Target, coatomer subunit zeta from Palpitomonas bilix (possibly one domain of it): MQCLIVFNEKREVLLQRVYNPLDSMSVQAIWKWLERTGDKCLTNDVCIDRENEKCFAVKGNGSLFCLVCADVSRGTATGIDELSLIQVLDAVLMNVESTIGKGGADRQLAEHHGKICSVIDTLLRDGTIQYVDPPKVEQFAKMRWTE

Starting binder, an 89-residue miniprotein: SPEEEREEIFEEFYRRLKEFGIDSKEVTPDNVKNLSPKQRRAFKELFEEAARRIFKFRVISDKDVKILLKFHRIYQRIEIVEAEEEANN

The two are predicted to dock like this:
């Protein structure tokens, strides 16, 4: 997985994780994809697309949205890569909801930014999925984290 | 409609599983070892086909995503079991 962003309805980035620093174009690819897609993908449903050997997926939970971008291998798409990205989307949104509550806003996310990032880094070690099981994600989000 | 087309894809997946003796309502991540090696491979191949067809749609409802993730957890458990069996050979 190349990168992950959490953003609001105004498309302001609230949290960002970049796992491939050599691919500085990954963040620009995200914004270009989102601009072409428009607001139709900013819903509680999953919007997902393969483009230029990348897979983009976005899902919302209230006023907050999570978007992930990953390189996908050349060859026949199996759908399993897409499902792995959707698992990450759900895990990150569950982490945020468990930490700041349903309907949490920009301020609550900012207050808990360090904890939310620490949980994400536990779920994704350098962009590699470690934990996606919902009970495990909830457990990590409920833990007390120290810097 | 796209929703009806996705529903047909799921129904075909369930029917094809049944042809291999796999009851889609009974299989869980915890009971994948009750499937034969042939049934596990069939599950993986049939689910990959269903998922590939579903992801031809750009927008996927939360309901359909939950169905996909349910079977994906079973798929992942099957991969673990198969890796364990290969490691023991």
């Amino acid at each position: 997985m190349q990168c992950l962003i959490v953003f609001n309805e105004k498309r302001e980035v609230l949290l960002q994780r970049v796992y491939n620093p050599l691919d500085s174009m990954s963040v620009q690819a995200i914004w270009k994809w989102l601009e072409r897609t428009g607001d139709k993908c900013l819903t509680n449903d999953v919007c997902i697309d393969r483009e230029n050997e990348k897979c983009f997926a976005v899902k919302g939970n209230g006023s907050l949205f999570c978007l992930v971008c990953a390189d996908v291998s050349r060859g026949t798409a199996t759908g399993i890569d897409e499902l792995s990205l959707i698992q990450v989307l759900d895990a990150v949104l569950m982490n945020v909801e468990s930490t700041i509550g349903k309907g949490g806003a920009d301020r609550q996310l900012a207050e808990h930014h360090g904890k939310i990032c620490s949980v994400i880094d536990t779920l994704l070690r350098d962009g590699t999925i470690q934990y996606v099981d919902p009970p495990k994600v909830e457990q990590f989000a409920k833990m007390r984290w120290t810097e | 409609s796209p929703e009806e087309e996705r529903e047909e894809i799921f129904e075909e997946f369930y029917r094809r599983l049944k042809e291999f003796g796999i009851d889609s309502k009974e299989v869980t991540p915890d009971n994948v070892k009750n499937l034969s090696p042939k049934q596990r491979r069939a599950f993986k191949e049939l689910f990959e086909e269903a998922a590939r067809r579903i992801f031809k749609f750009r927008v996927i409802s939360d309901k359909d995503v939950k169905i996909l993730l349910k079977f994906h957890r079973i798929y992942q458990r099957i991969e673990i079991v198969e890796a364990e069996e290969e490691a023991n050979n």

The site on the target combined a largely nonpolar helical face, including I80, L83 and I86, with a loop and strand running from N44 to D49. Binder helices 2 and 3 lay against the helical face, while the loop between them made backbone hydrogen bonds to target V46 and I48.

Every structure and effect on binding here was computed from a predicted interface, and none was measured. Each design was made from the best one so far, called the parent.

## Design 1: positions 61 and 62

With S to P at position 61 and D to E at position 62, predicted binding was better than the starting binder's. Loop residue 61 only grazed target D45 in either form. E62, at the start of helix 3, kept the backbone hydrogen bond to D45 but lost the salt bridge to target K59. These contacts did not explain the gain, though proline may have stiffened the loop. Both edits were carried forward.

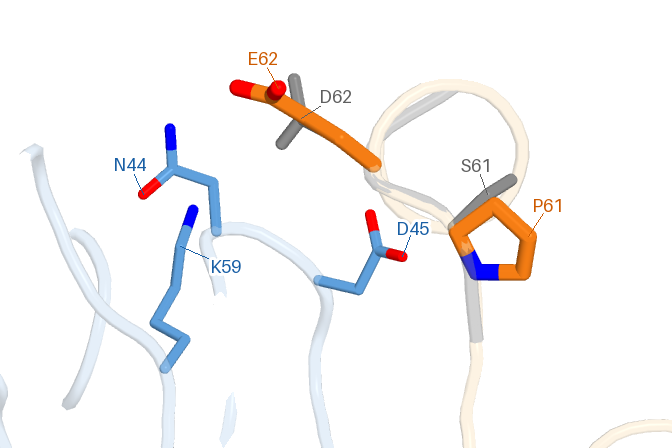
S to P at 61 and D to E at 62 near target N44, D45 and K59, with old side chains gray, new ones orange and target residues blue. Each close-up shows one of several predicted models, with close polar atoms joined by dashes; a bond that most other predictions lack is treated as absent in the text.

## Design 2: position 65

For V to I at position 65, computed binding was essentially unaltered. The longer helix 3 side chain still rested on target V46 and also reached I86, but the extra contact brought no clear benefit. The parent stayed.

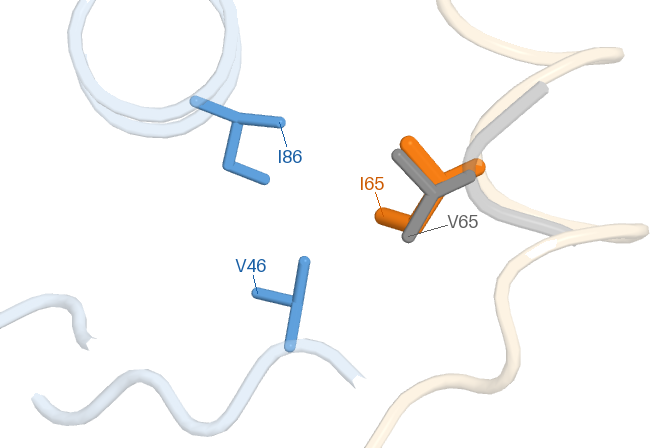
V to I at 65, with target V46 and I86.

## Design 3: position 57

In a word, the prediction for F to P at position 57 was worse. The phenylalanine had only brushed target I48, and proline made no steady contact. Proline restricts the backbone, so it may have strained the loop beside binder R58, which hydrogen-bonded to the target strand. The edit was dropped.

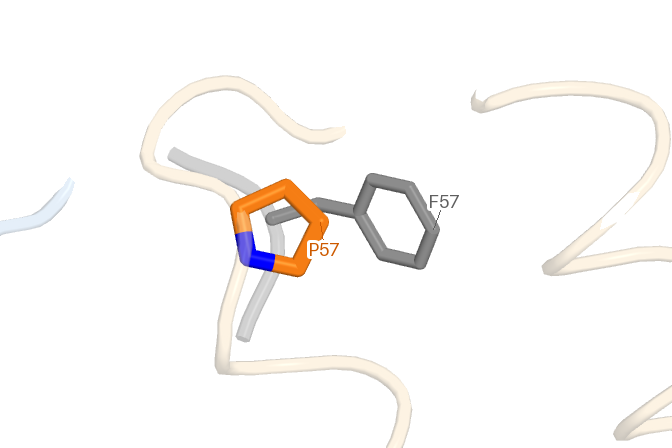
F to P at 57, with no target residue close enough to draw.

## Design 4: position 69

Introducing L to M at position 69 left predicted affinity about the same. In helix 3, leucine had leaned on target I86, and the more flexible methionine touched L83 too. Either greasy side chain seemed to suit this surface, and the parent stayed.

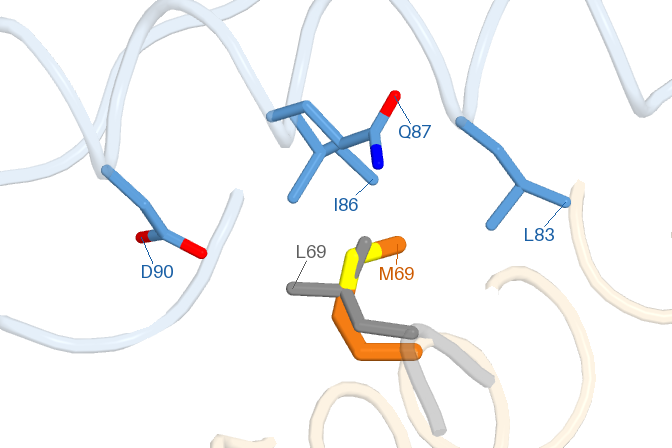
L to M at 69, with target L83, I86, Q87 and D90.

## Design 5: positions 60 and 62

The edits I to R at position 60 and E to R at position 62 were predicted to destabilize binding. The backbone hydrogen bonds from these positions to target V46 and D45 disappeared. Binder R58 also lost its backbone bond to I48 and its salt bridge to D49. New packing elsewhere apparently could not compensate for a loop loosened from the strand. Both edits were dropped.

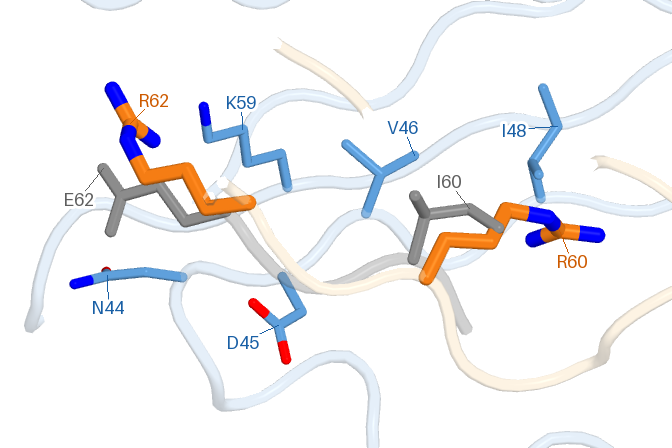
I to R at 60 and E to R at 62, with target N44, D45, V46, I48 and K59.

## Design 6: positions 49 and 89

After E to Y at position 49 and N to Q at position 89, predicted binding was on par with the parent's. Neither position, one in helix 2 and one at the binder's tail, steadily touched the target before or after. Binder R52 picked up target T78, but the parent stayed.

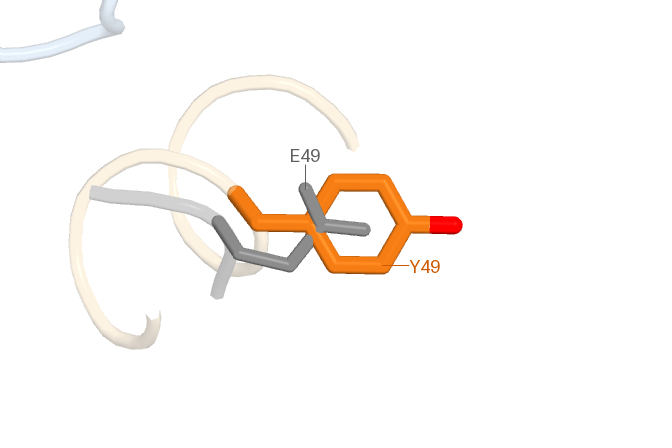
E to Y at 49, with no target residue close enough to draw.

## Design 7: position 72

For H to F at position 72, computed binding was tighter. Histidine in helix 3 had packed against target I80 and L83. Phenylalanine kept those contacts and extended to S84 and Q87. A larger, fully nonpolar ring probably covered this patch better, with no polar nitrogens to bury. This design became the parent.

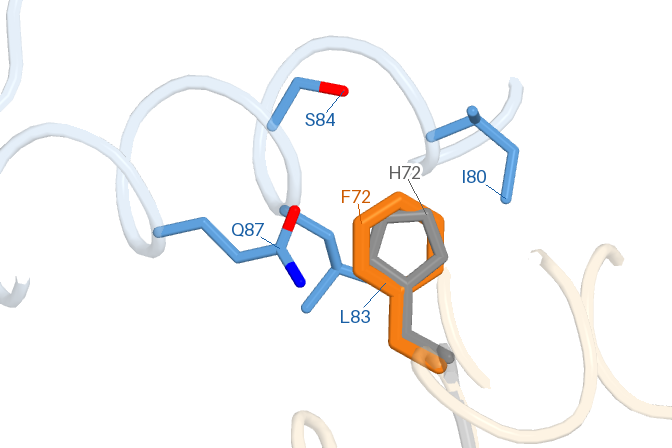
H to F at 72, with target I80, L83, S84 and Q87.

## Design 8: positions 60 and 72

Taken together, I to F at position 60 and F to K at position 72 came out worse in the prediction. F60 kept the backbone bond to target V46 and added packing on I48. K72 still touched L83 and hydrogen-bonded to Q87, but left I80 and S84. Binder E62 and Q76 also lost their hydrogen bonds. Replacing the ring with a charge was a plausible cause, though not isolated. Neither edit was kept.

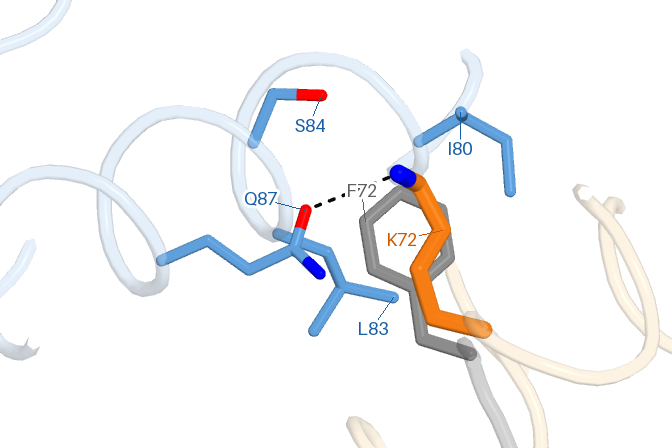
F to K at 72, with target I80, L83, S84 and Q87.

## Design 9: positions 55 and 58

Introducing F to V at position 55 and R to G at position 58 hardly changed predicted affinity. In helix 2, F55 had spanned target I48, G79, E82, L83 and I86, whereas valine reached only E82. Glycine kept the backbone bond to I48 but gave up arginine's bonds to target T37 and D49. It also removed a positive charge near target K40, which may have offset that loss. The parent stayed.

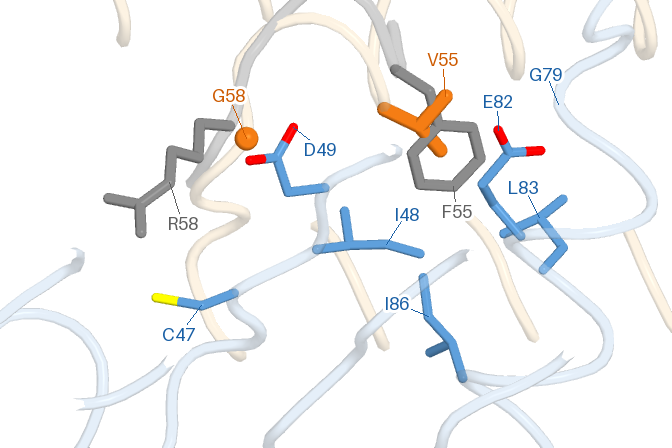
F to V at 55 and R to G at 58, with target C47, I48, D49, G79, E82, L83 and I86.

## Design 10: positions 58 and 65

The predicted verdict on R to G at position 58 with V to T at position 65 was neutral. G58 again held target I48 through its backbone, and threonine, shaped much like valine, still sat on V46. Binder E62 lost its bond to D45, while binder V59 gained contact with K40. Arginine's side chain again looked dispensable, but neither edit was kept.

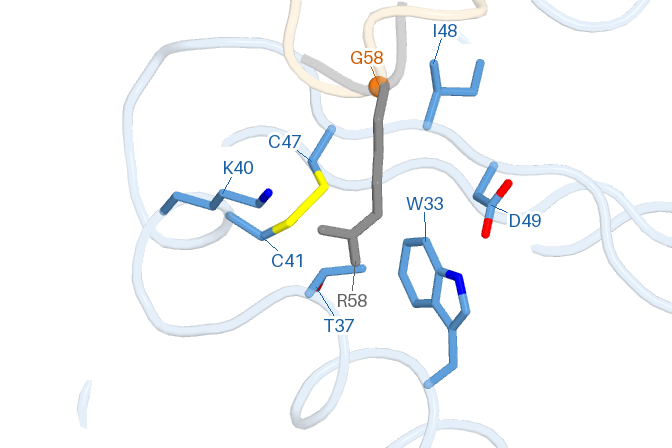
R to G at 58, with target W33, T37, K40, C41, C47, I48 and D49.

## Design 11: positions 65 and 71

With V to T at position 65 and F to Y at position 71, predicted binding roughly matched the parent's. T65 preserved the contact with target V46, suggesting room for a hydroxyl there. Position 71 in helix 3 made no steady target contact with either ring. The parent stayed.

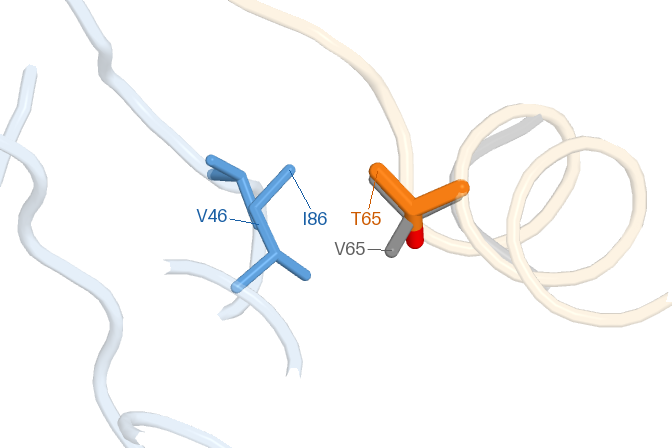
V to T at 65, with target V46 and I86.

## Design 12: position 55

For F to V at position 55 alone, computed binding was much the same. The ring's broad footprint again shrank to target E82, while binder A51 gained L83 and binder L69 gained Q87 and D90. That repacking may have compensated, so a well-connected residue need not be an essential one. The parent stayed.

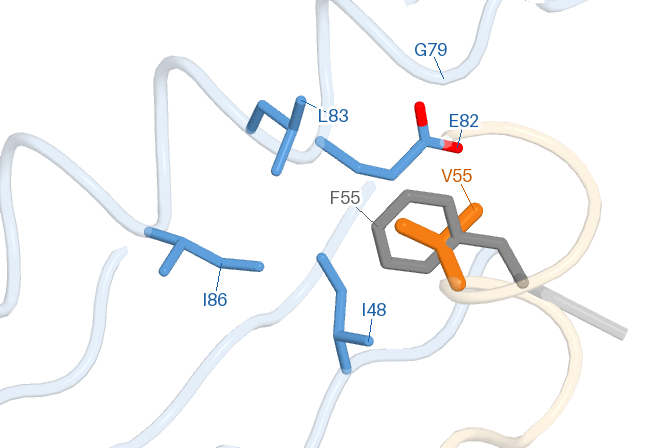
F to V at 55, with target I48, G79, E82, L83 and I86.

## Design 13: positions 47 and 61

The prediction for F to M at position 47 with P to Y at position 61 was, in short, neutral. F47 in helix 2 had packed on target I80 and L83, whereas methionine only skimmed L83. Y61 grazed D45 as proline had. New contacts from binder E62 and L69 may have made up the difference. Neither edit was kept.

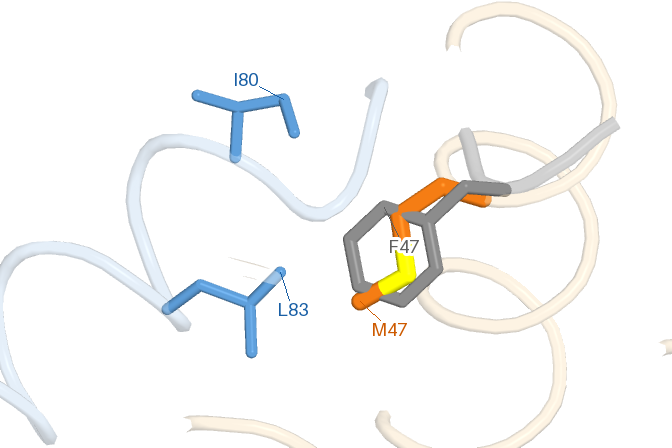
F to M at 47, with target I80 and L83.

## Design 14: positions 55 and 72

Introducing F to I at position 55 and F to S at position 72 decreased predicted affinity. I55 retained target G79, E82 and L83. Serine hydrogen-bonded to Q87 but abandoned the ring's packing on I80, L83 and S84. Since the smaller valine had been tolerated at 55, position 72 was the likelier cause. Both edits were dropped.

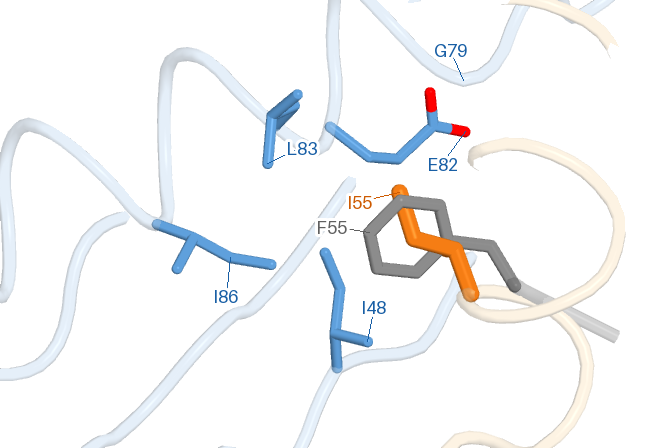
F to I at 55, with target I48, G79, E82, L83 and I86.

## Design 15: positions 68 and 69

The pair L to F at position 68 and L to V at position 69 was predicted to be neutral for binding. The helix 3 leucines had rested on target L83 and I86, respectively, and their replacements made only glancing contact. Binder V65 reached I86, and binder R73 met P134, perhaps compensating. The parent stayed.

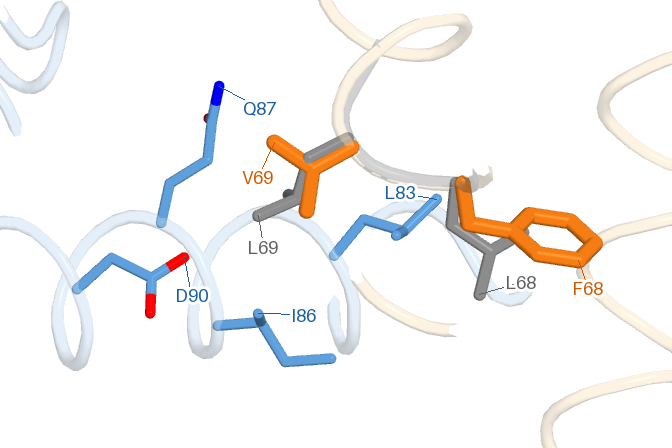
L to F at 68 and L to V at 69, with target L83, I86, Q87 and D90.

## Design 16: position 74

After I to V at position 74, predicted binding was level with the parent's. This helix 3 position had no steady target contact in either form, so trimming it removed nothing from the interface. The parent stayed.

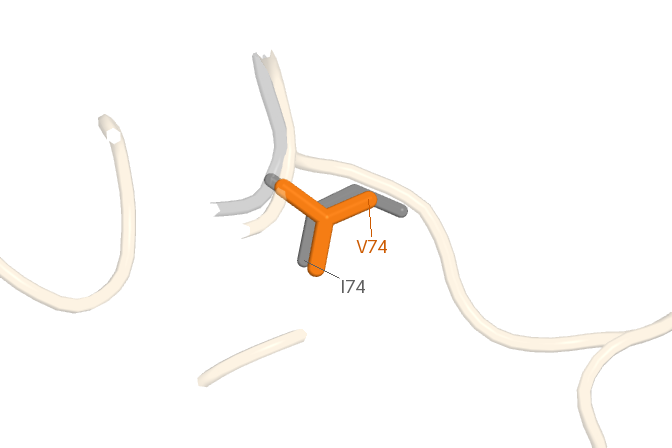
I to V at 74, with no target residue close enough to draw.

## Design 17: position 80

For I to Q at position 80 of the binder, computed binding was about unchanged. Both side chains lay off the interface in helix 3, which probably explained why added polarity mattered little. The edit was not kept.

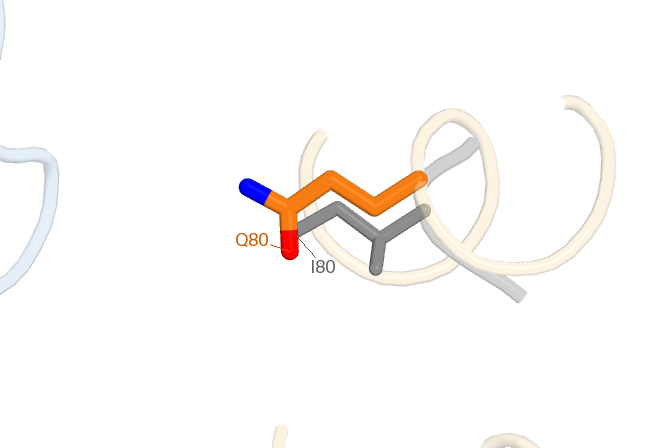
I to Q at binder position 80, with no target residue close enough to draw.

## Design 18: positions 72 and 75

Summed up, F to Y at position 72 with Y to V at position 75 was predicted to be worse. Y72 kept packing on target I80, L83 and Q87 and hydrogen-bonded to S84. One helical turn along, valine lost the contact Y75 had made with I80. Either uncovering I80 or burying a hydroxyl could have been responsible. Both edits were dropped.

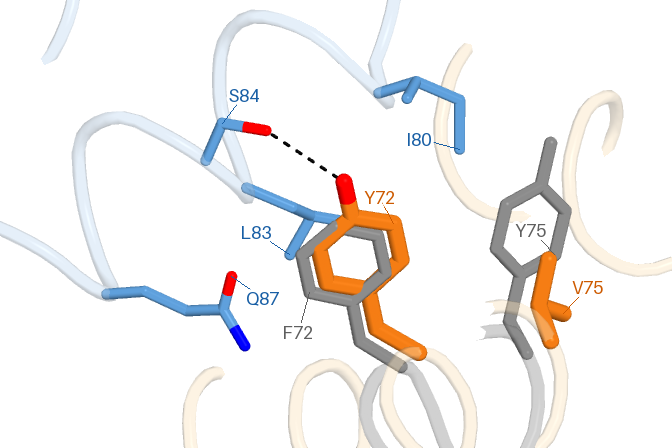
F to Y at 72 and Y to V at 75, with target I80, L83, S84 and Q87.

## Design 19: positions 60 and 69

Introducing I to T at position 60 and L to F at position 69 lowered predicted affinity. T60 kept the backbone bond to target V46, and F69 spread from I86 onto L83 and Q87. However, binder F72 lost S84, and binder Q76 lost its hydrogen bond to Q87. The new ring may have crowded its neighbors, though threonine could also have contributed. Neither edit was kept.

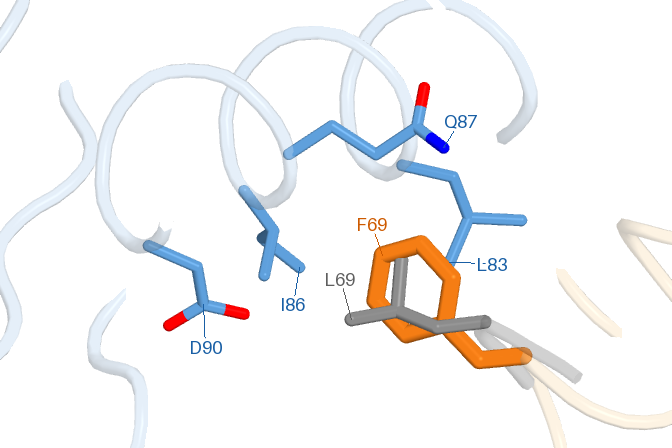
L to F at 69, with target L83, I86, Q87 and D90.

## The overall best

Design 7 was the best, carrying S to P at position 61, D to E at position 62 and H to F at position 72. Its interface was confidently modelled, and it was predicted to bind better than the starting binder.

Its sequence: SPEEEREEIFEEFYRRLKEFGIDSKEVTPDNVKNLSPKQRRAFKELFEEAARRIFKFRVIPEKDVKILLKFFRIYQRIEIVEAEEEANN

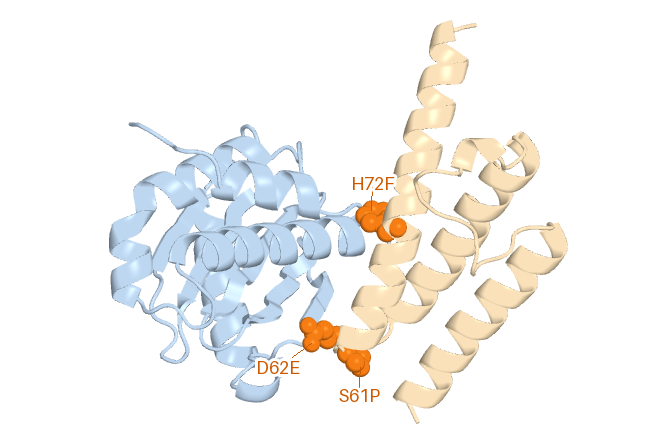
The whole final complex, with the target pale blue, the binder pale orange and side chains that differ from the start as orange spheres.

## What the target wanted

The predictions favored a nonpolar aromatic ring at binder position 72, covering target I80, L83, S84 and Q87. This was the only single edit predicted to improve binding. Designs with lysine, serine or tyrosine there fared worse despite new hydrogen bonds, although each carried a second edit. In the best design, binder Y75 helped cover I80 and binder Q76 hydrogen-bonded to Q87.

They also favored a loop whose backbone at 58 and 60 paired with target I48 and V46. P61 and E62 helped as a pair, although proline later seemed replaceable. Isoleucine remained the safest choice at 60, since every design replacing it fared worse, always alongside another edit.

The surrounding packing was more forgiving. Position 55 accepted phenylalanine or valine, 65 accepted valine, isoleucine or threonine, and 69 accepted medium-sized nonpolar side chains. The changes the predictions argued against were proline at 57, arginines together at 60 and 62, trading the ring at 72 for a polar side chain and, less certainly, shrinking 75 or placing a bulky ring at 69.